Side-chain replacements in a nanobody against a GH36 C-terminal domain

A binder to this site must cover aromatic and aliphatic side chains spread over strands and helices, while accommodating the lysine, arginine and polar groups among them. Burying a nonpolar surface releases water, but burying a polar group without a partner carries a cost. The target is a GH36 C-terminal domain-containing protein from Lactiplantibacillus, possibly a single domain of it, and the binder is a 118-residue nanobody (VHH). All structures and binding outcomes described here come from computational prediction and are not measurements.

Target sequence: MIKYQQLKSTFIKAHFYRLPTTRHVVAWLLVTADKKQAICCYLNGLNSAVKTQHPLPLHYLDAELTYSDSSGNSYTGHQLNTMGIPLKPTNADFTSQLIYLRQS

Starting nanobody: QVQLQESGGGLVQAGGSLRLSCAASAALSDIILVGWYRQAPGKERAAAAAASIDGNTTAADSVKGRFTISRDNAKNTVYLQMNSLKPEDTAVYYCAAILWDTNGPTYWGQGTQVTVSS

Here is the predicted structure of the unmutated complex.
Amino acid sequence: MIKYQQLKSTFIKAHFYRLPTTRHVVAWLLVTADKKQAICCYLNGLNSAVKTQHPLPLHYLDAELTYSDSSGNSYTGHQLNTMGIPLKPTNADFTSQLIYLRQS
Amino acid sequence: QVQLQESGGGLVQAGGSLRLSCAASAALSDIILVGWYRQAPGKERAAAAAASIDGNTTAADSVKGRFTISRDNAKNTVYLQMNSLKPEDTAVYYCAAILWDTNGPTYWGQGTQVTVSS
């Protein structure tokens, strides 16, 4: 509850970007004005291809910063913008996910 | 927990229009992304259209230009305006939502039937 309220308050006025998508994924990125925090939201619209799906480039992060996800993985903003963030391979159909990134 | 209730489905002639509604039990400001999926007979459920809390929208190529998603934050309701309907649009339409919870589930409505006759 408290963590949920903090995420909402942080991102309610964030910059909202529609990400280039494939026929398998519809995705958006919310980025705080200072680019120190971001949320990637995506929906798997089509099946099975998730197992072979390329990482999702985020495009709008600060390339100079390092970000961590909630599992403790670290990425540079350059990496996330160009090569992308890995999507979970096991949830092929009608799934949605929210990935929280913060400056580390 | 959020509950989603679809309405507005029905039978319509090809070329006609329908407007689907999705009433949410939570404020739409609690929903980061809301979308419409559809499942045609014999096919897998697929995304049709989605809207973000910021008001940005997207639609699948097969419905782009014909379907428009919109939000009414005051009524906690998301709409899908479907124009120029075709028989291949016949499906059960589901509302789906993601909340501000990195470990939360996707919430689904129970679905509403849309049937487009020739």

Residues are numbered sequentially along each chain, without an antibody numbering scheme. Every replacement is in the binder, and each variant is compared with the template, the best design up to that point. The first template is the starting nanobody, which has no reliably modelled position on the target.

1. The replacement W100T, in CDR3, is predicted to diminish binding. It exchanges a broad aromatic ring for a small polar side chain. Neither design docks reliably, so the loss cannot be traced to any contact.

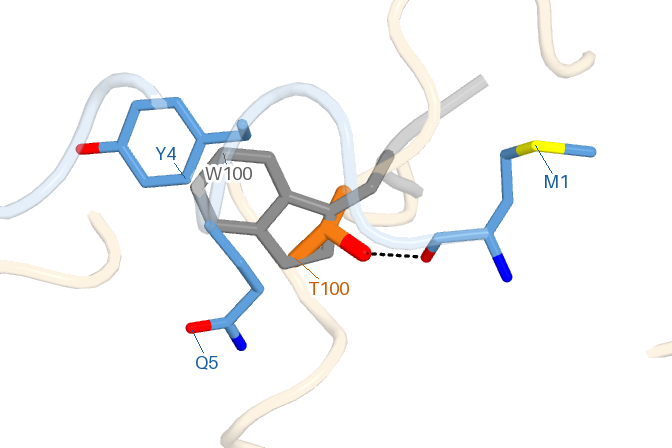
W100T near target M1, Y4 and Q5, with the old binder laid onto the new pose, the old side chain gray, the new one orange and target residues blue. Here and below, any dashes link polar atoms that lie close in one sampled model; only those that persist from model to model count as bonds in the text.

2. Together, D30R in CDR1 and I98G and T106N in CDR3 rank lower. They reverse a charge, remove a hydrophobic side chain and introduce an amide. The binding mode remains undefined, and their individual effects cannot be separated.

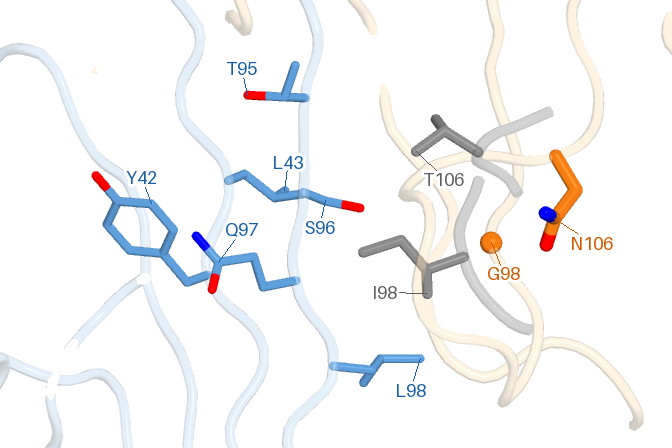
T106N and I98G with target Y42, L43 and T95 to L98.

3. With I53T and N56L in CDR2 and L99S in CDR3, predicted binding is about unchanged. Some contacts do emerge: binder L56 rests against target F16 and binder T53 grazes the same ring, while binder S99 finds no lasting partner. Leucine suits an aromatic neighbour, but the set brings no net gain and is not kept.

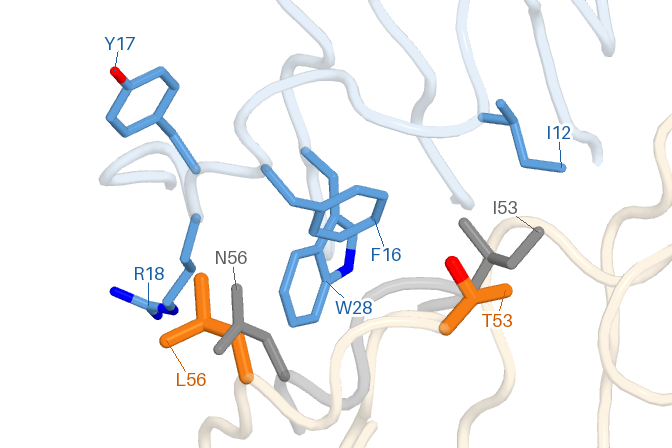
N56L and I53T with target I12, F16, Y17, R18 and W28.

4. The CDR1 replacement I32T is expected to hurt. Threonine keeps the branching of isoleucine but is smaller and more polar. Lost hydrophobic surface is a possible cause, although there is no dependable pose in which to check this.

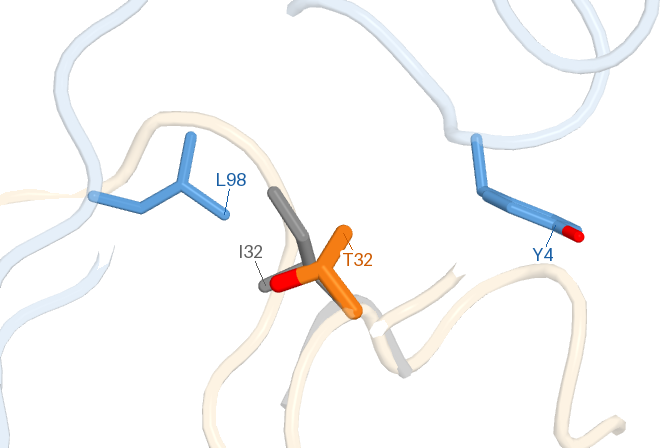
I32T near target Y4 and L98, with the old binder laid onto the new pose.

5. T102P, in CDR3, is predicted to boost binding and becomes the template. The nanobody now adopts a defined pose, with its proline against target L7, L98 and Y100 and the proline's backbone hydrogen-bonded to target K88. Proline offers a nonpolar ring and restricts the backbone, so it may both fit this patch and steady the loop.

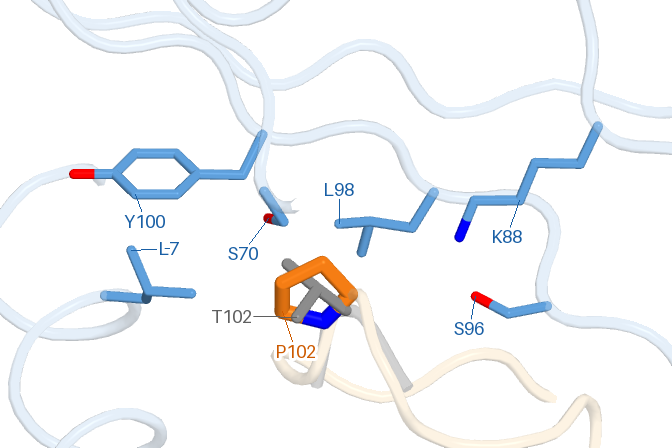
T102P with target L7, K88, L98 and Y100.

6. For W100S, in CDR3, the predicted effect is strongly negative. The template's tryptophan lies among target Y4, L7, K8, F11, L30 and I39, bridging helix and strands. With serine, the defined pose disappears. As with threonine earlier, a small hydroxyl-bearing residue is probably unable to fill this largely hydrophobic space.

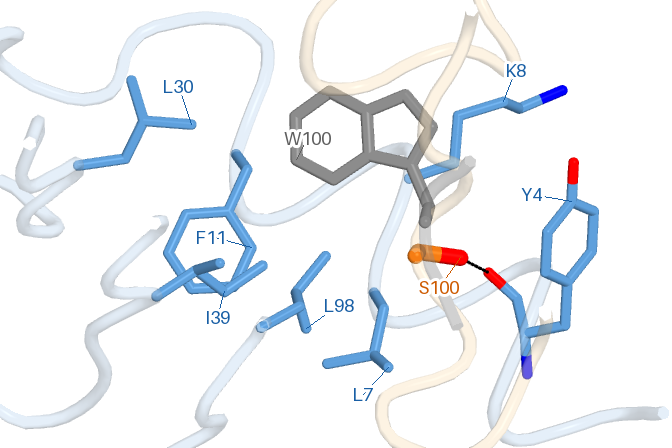
W100S with target Y4, L7, K8, F11, L30 and I39.

7. The combination of I32L and L33K in CDR1 with T58I in CDR2 ranks far lower, and the nanobody no longer docks reliably. In the template, binder I32 contacts target L30 and L98, and binder L33 contacts target W28, C41 and L43. Binder T58 hydrogen-bonds to target R18 beside V26 and W28. Putting a lysine charge on a nonpolar patch is a plausible cause, but the threonine hydroxyl is also lost, and no replacement is isolated.

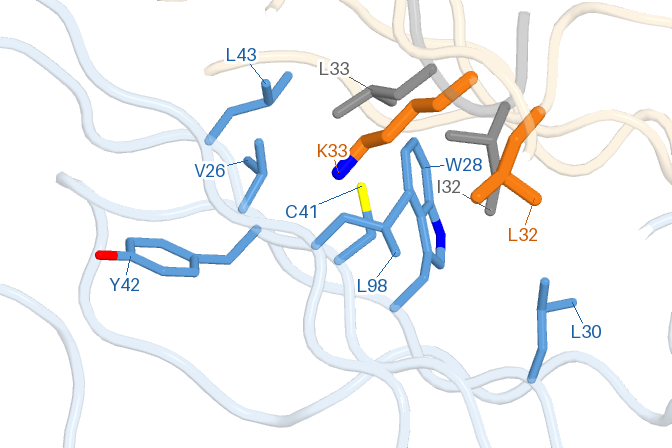
L33K and I32L with target W28, L30, C41, L43 and L98.

8. S29D, in CDR1, leaves predicted binding essentially level. Serine hydrogen-bonds to target K8, whereas aspartate lies against that lysine and forms a salt bridge. The stronger attraction may be offset by the cost of stripping water from the carboxylate. Serine is retained.

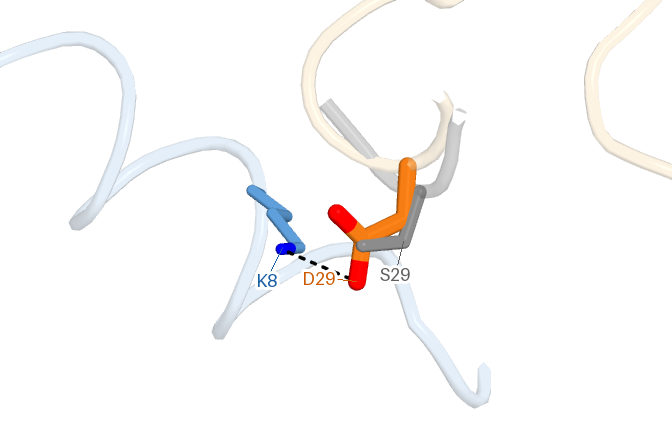
S29D with target K8.

9. With T58M in CDR2, the nanobody is predicted to bind more weakly. Methionine touches target R18, V26 and W28 but does not preserve the threonine's hydrogen bond to R18. Elsewhere, binder T106 gains a hydrogen bond to target S96, and binder P102 loses its bond to target K88. A longer side chain lacking a hydroxyl seems less suited to this partly polar spot.

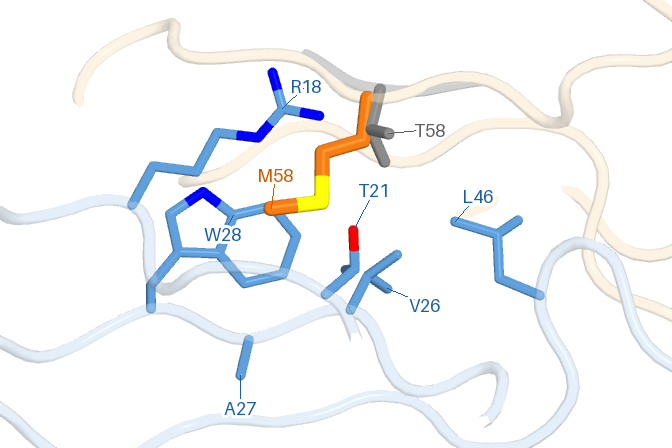
T58M with target R18, V26 and W28.

10. S52G, in CDR2, is predicted to bind much more tightly and joins T102P in the template. Serine sits against target F16, whereas glycine only brushes target W28, and the new contacts arise in CDR1. Binder I32 gains target C41 while releasing L98, and binder L33 gains target V26 and Y42. Binder S29 loses its hydrogen bond to target K8, and binder T58 leaves target V26. Removing the side chain may let the loops settle more closely onto the strands.

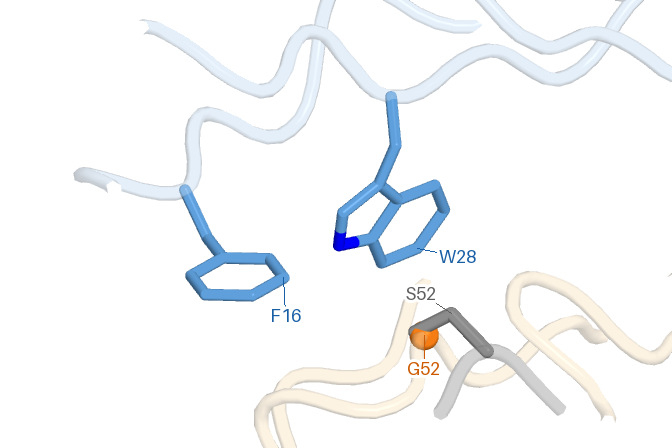
S52G with target F16 and W28.

11. The CDR2 replacement T58W ranks lower. Threonine in this template contacts target R18 and W28, while tryptophan contacts R18 and V26. Binder S29 and I32 recover their earlier partners, and binder E44 reaches target N47. However, binder L33 loses target V26, and framework Y37 loses its hydrogen bonds to the backbone of target H24 and L43. As with methionine, extra bulk here appears to disturb the fit elsewhere.

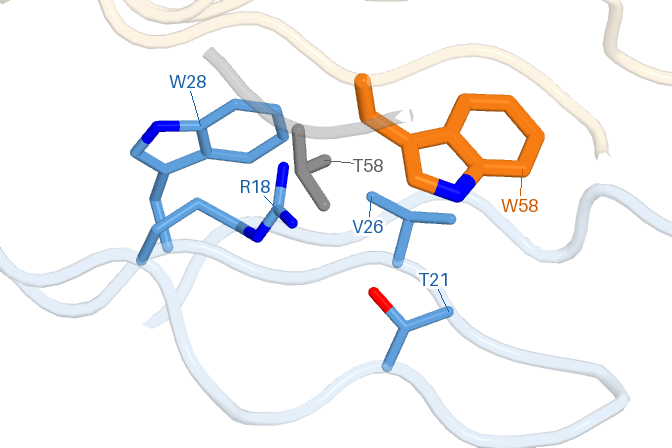
T58W with target R18, V26 and W28.

12. L33I, in CDR1, has a neutral predicted effect. Isoleucine keeps the leucine's contacts with target W28, C41 and L43 and exchanges V26 and Y42 for A27, while binder T58 loses touch with target W28. The patch appears to accept either aliphatic shape, and the template stays as it is.

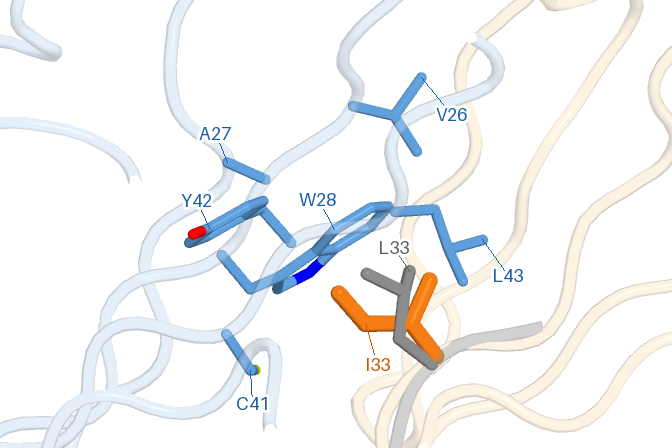
L33I with target V26, A27, W28, C41, Y42 and L43.

13. T106L, in CDR3, is expected to hurt binding severely. The threonine makes only glancing contact with target L43 and T95, yet with leucine no reliable pose remains. Such light contacts do not explain the size of the loss, though the larger side chain may simply lack room.

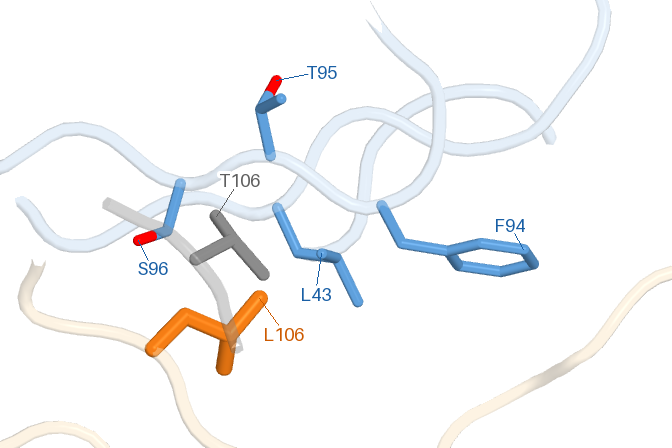
T106L with target L43, F94, T95 and S96.

14. D30T in CDR1, N56F in CDR2 and W100F in CDR3 are together predicted to diminish binding sharply. Binder D30 lies against target Y4, hydrogen-bonds to it and forms a salt bridge with target K8; threonine merely touches K8. Binder F100 keeps target Y4, K8, F11 and L30 but misses L7 and I39. Binder F56 contacts target R18 and W28, where asparagine only skims W28. The pose shifts, adding framework contacts with target L43 and N47 but costing CDR1 its contacts with target V26, L30 and Y42. The lost charge and smaller ring could both contribute, but neither is tested alone.

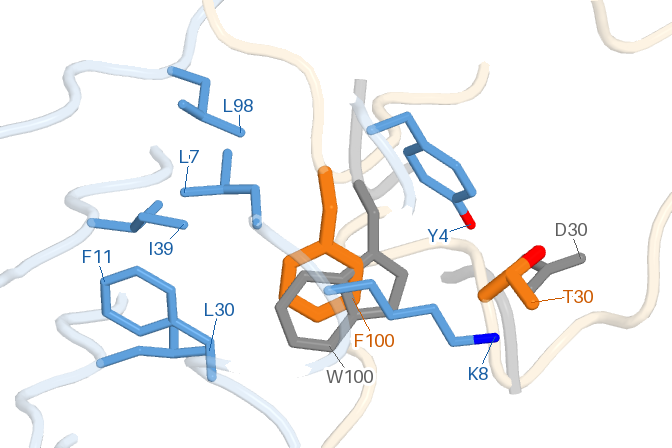
W100F and D30T with target Y4, L7, K8, F11, L30 and I39.

15. The predicted effect of G35V, in CDR1, is negative. Glycine scarcely meets target L43, while valine presses against both L43 and W28. The nanobody shifts, bringing binder A50, N56 and T106 into contact with target W28, F16 and S96, respectively, while binder L33 loses target V26, Y42 and L43. Valine seems to gain its contacts by displacing a useful neighbour.

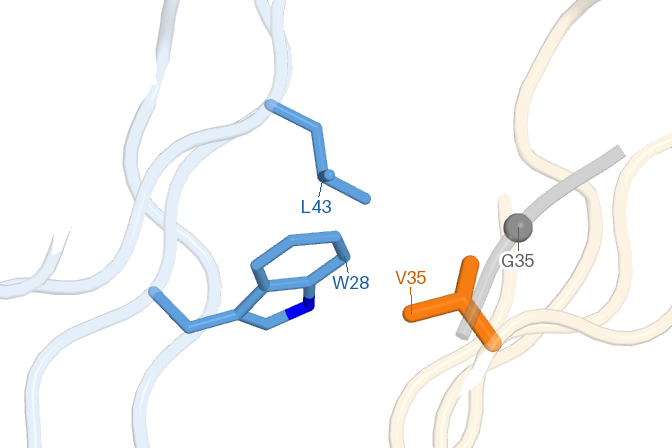
G35V with target W28 and L43.

16. A variant carrying I32L and L33I in CDR1 and D54G in CDR2 is predicted to bind more tightly and becomes the template. Binder L32 keeps target L30 and trades C41 for L98, and binder I33 covers target F16, W28 and C41. Binder D54 had rested on target F16 and hydrogen-bonded to W28; glycine only grazes target I12. In the shifted pose, binder A50 meets target F16 and W28 and binder I53 reaches target K8, although binder Y37 loses its hydrogen bonds to the target backbone. Clearing a carboxylate from the aromatic rings may allow closer nonpolar contact. L33I alone is neutral and the other two are not isolated, so the gain belongs to the set.

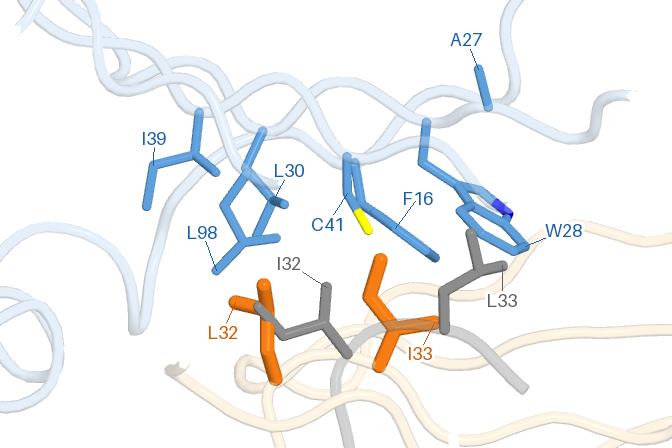
L33I and I32L with target F16, W28, L30, C41 and L98.

17. N103H, in CDR3, ranks level with the template and is not adopted. Asparagine and histidine both make only marginal contact with target S96 and Q97, which suggests that this side chain contributes little.

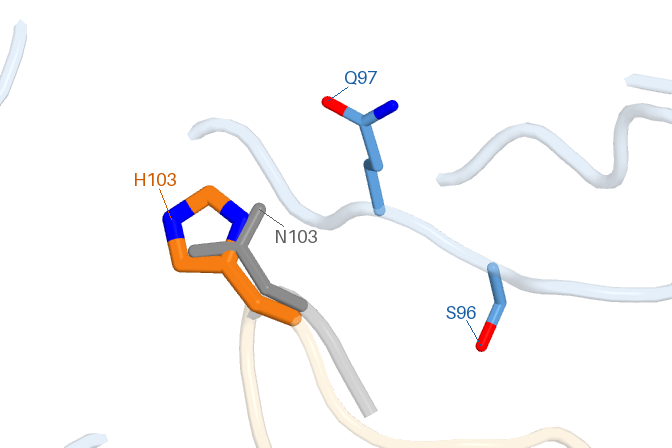
N103H with target S96 and Q97.

18. T106A, in CDR3, makes little difference to predicted binding and is not carried forward. Alanine gives up the threonine's contact with target L43 and its side-chain hydrogen bond to the backbone of target F94, but the backbone-to-backbone bond with F94 persists. Binder E44 also gains a hydrogen bond to target N47. Alongside the leucine result, this suggests that a small size matters more here than the hydroxyl.

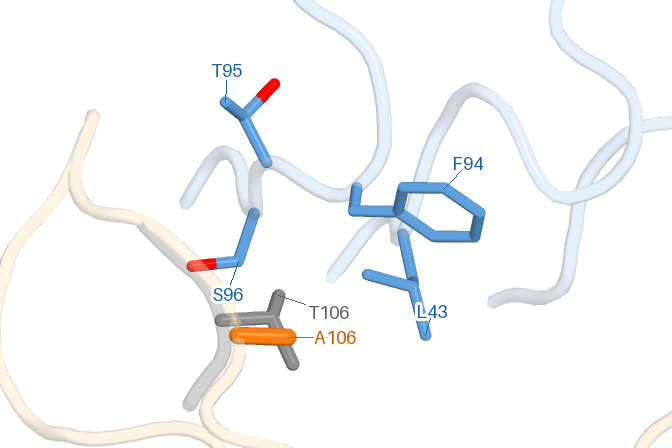
T106A with target L43, F94, T95 and S96.

The best design overall is variant 16, which carries I32L, L33I, S52G, D54G and T102P. It ranks far higher than the starting nanobody and has a well-defined predicted interface.

Final nanobody: QVQLQESGGGLVQAGGSLRLSCAASAALSDILIVGWYRQAPGKERAAAAAAGIGGNTTAADSVKGRFTISRDNAKNTVYLQMNSLKPEDTAVYYCAAILWDPNGPTYWGQGTQVTVSS

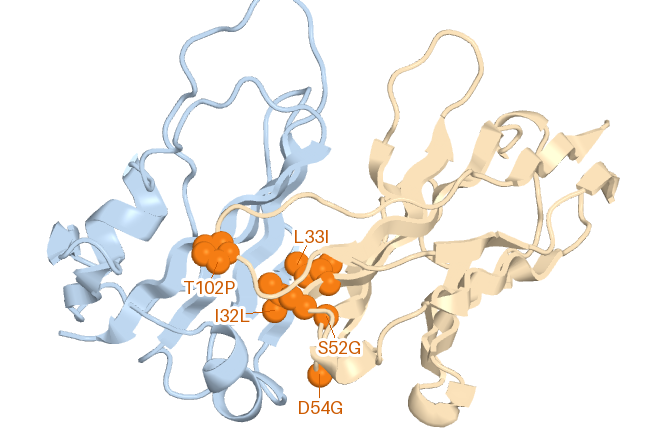
The whole final complex, with the target pale blue, the binder pale orange and side chains that differ from the start as orange spheres.

Against this target, the predictions favor a large aromatic residue at binder position 100, where tryptophan finally contacts target Y4, Q5, L7, K8 and I39. They favor proline at binder position 102, which lies against target Y4. The backbone of binder P102, G104 and T106 hydrogen-bonds to that of target L98, S96 and F94, respectively, aligning CDR3 with a target strand.

Aliphatic side chains at binder positions 32, 33, 50 and 98 cover target F16, W28, L30, C41 and L98, while framework Y37 and W108 flank target L43. At the margin, binder D30 pairs with target K8, binder E44 hydrogen-bonds to target H24, and binder N56 to the backbone of target A14, although none of these is tested alone.

The predictions also favor leaving room: glycine at binder positions 35 and 52, glycine at 54 as part of its set, threonine at 58, and threonine or alanine at 106. They disfavor the larger side chains tried at 35, 58 and 106, small polar residues at 100 and, less certainly, polar or charged residues at 32 and 33.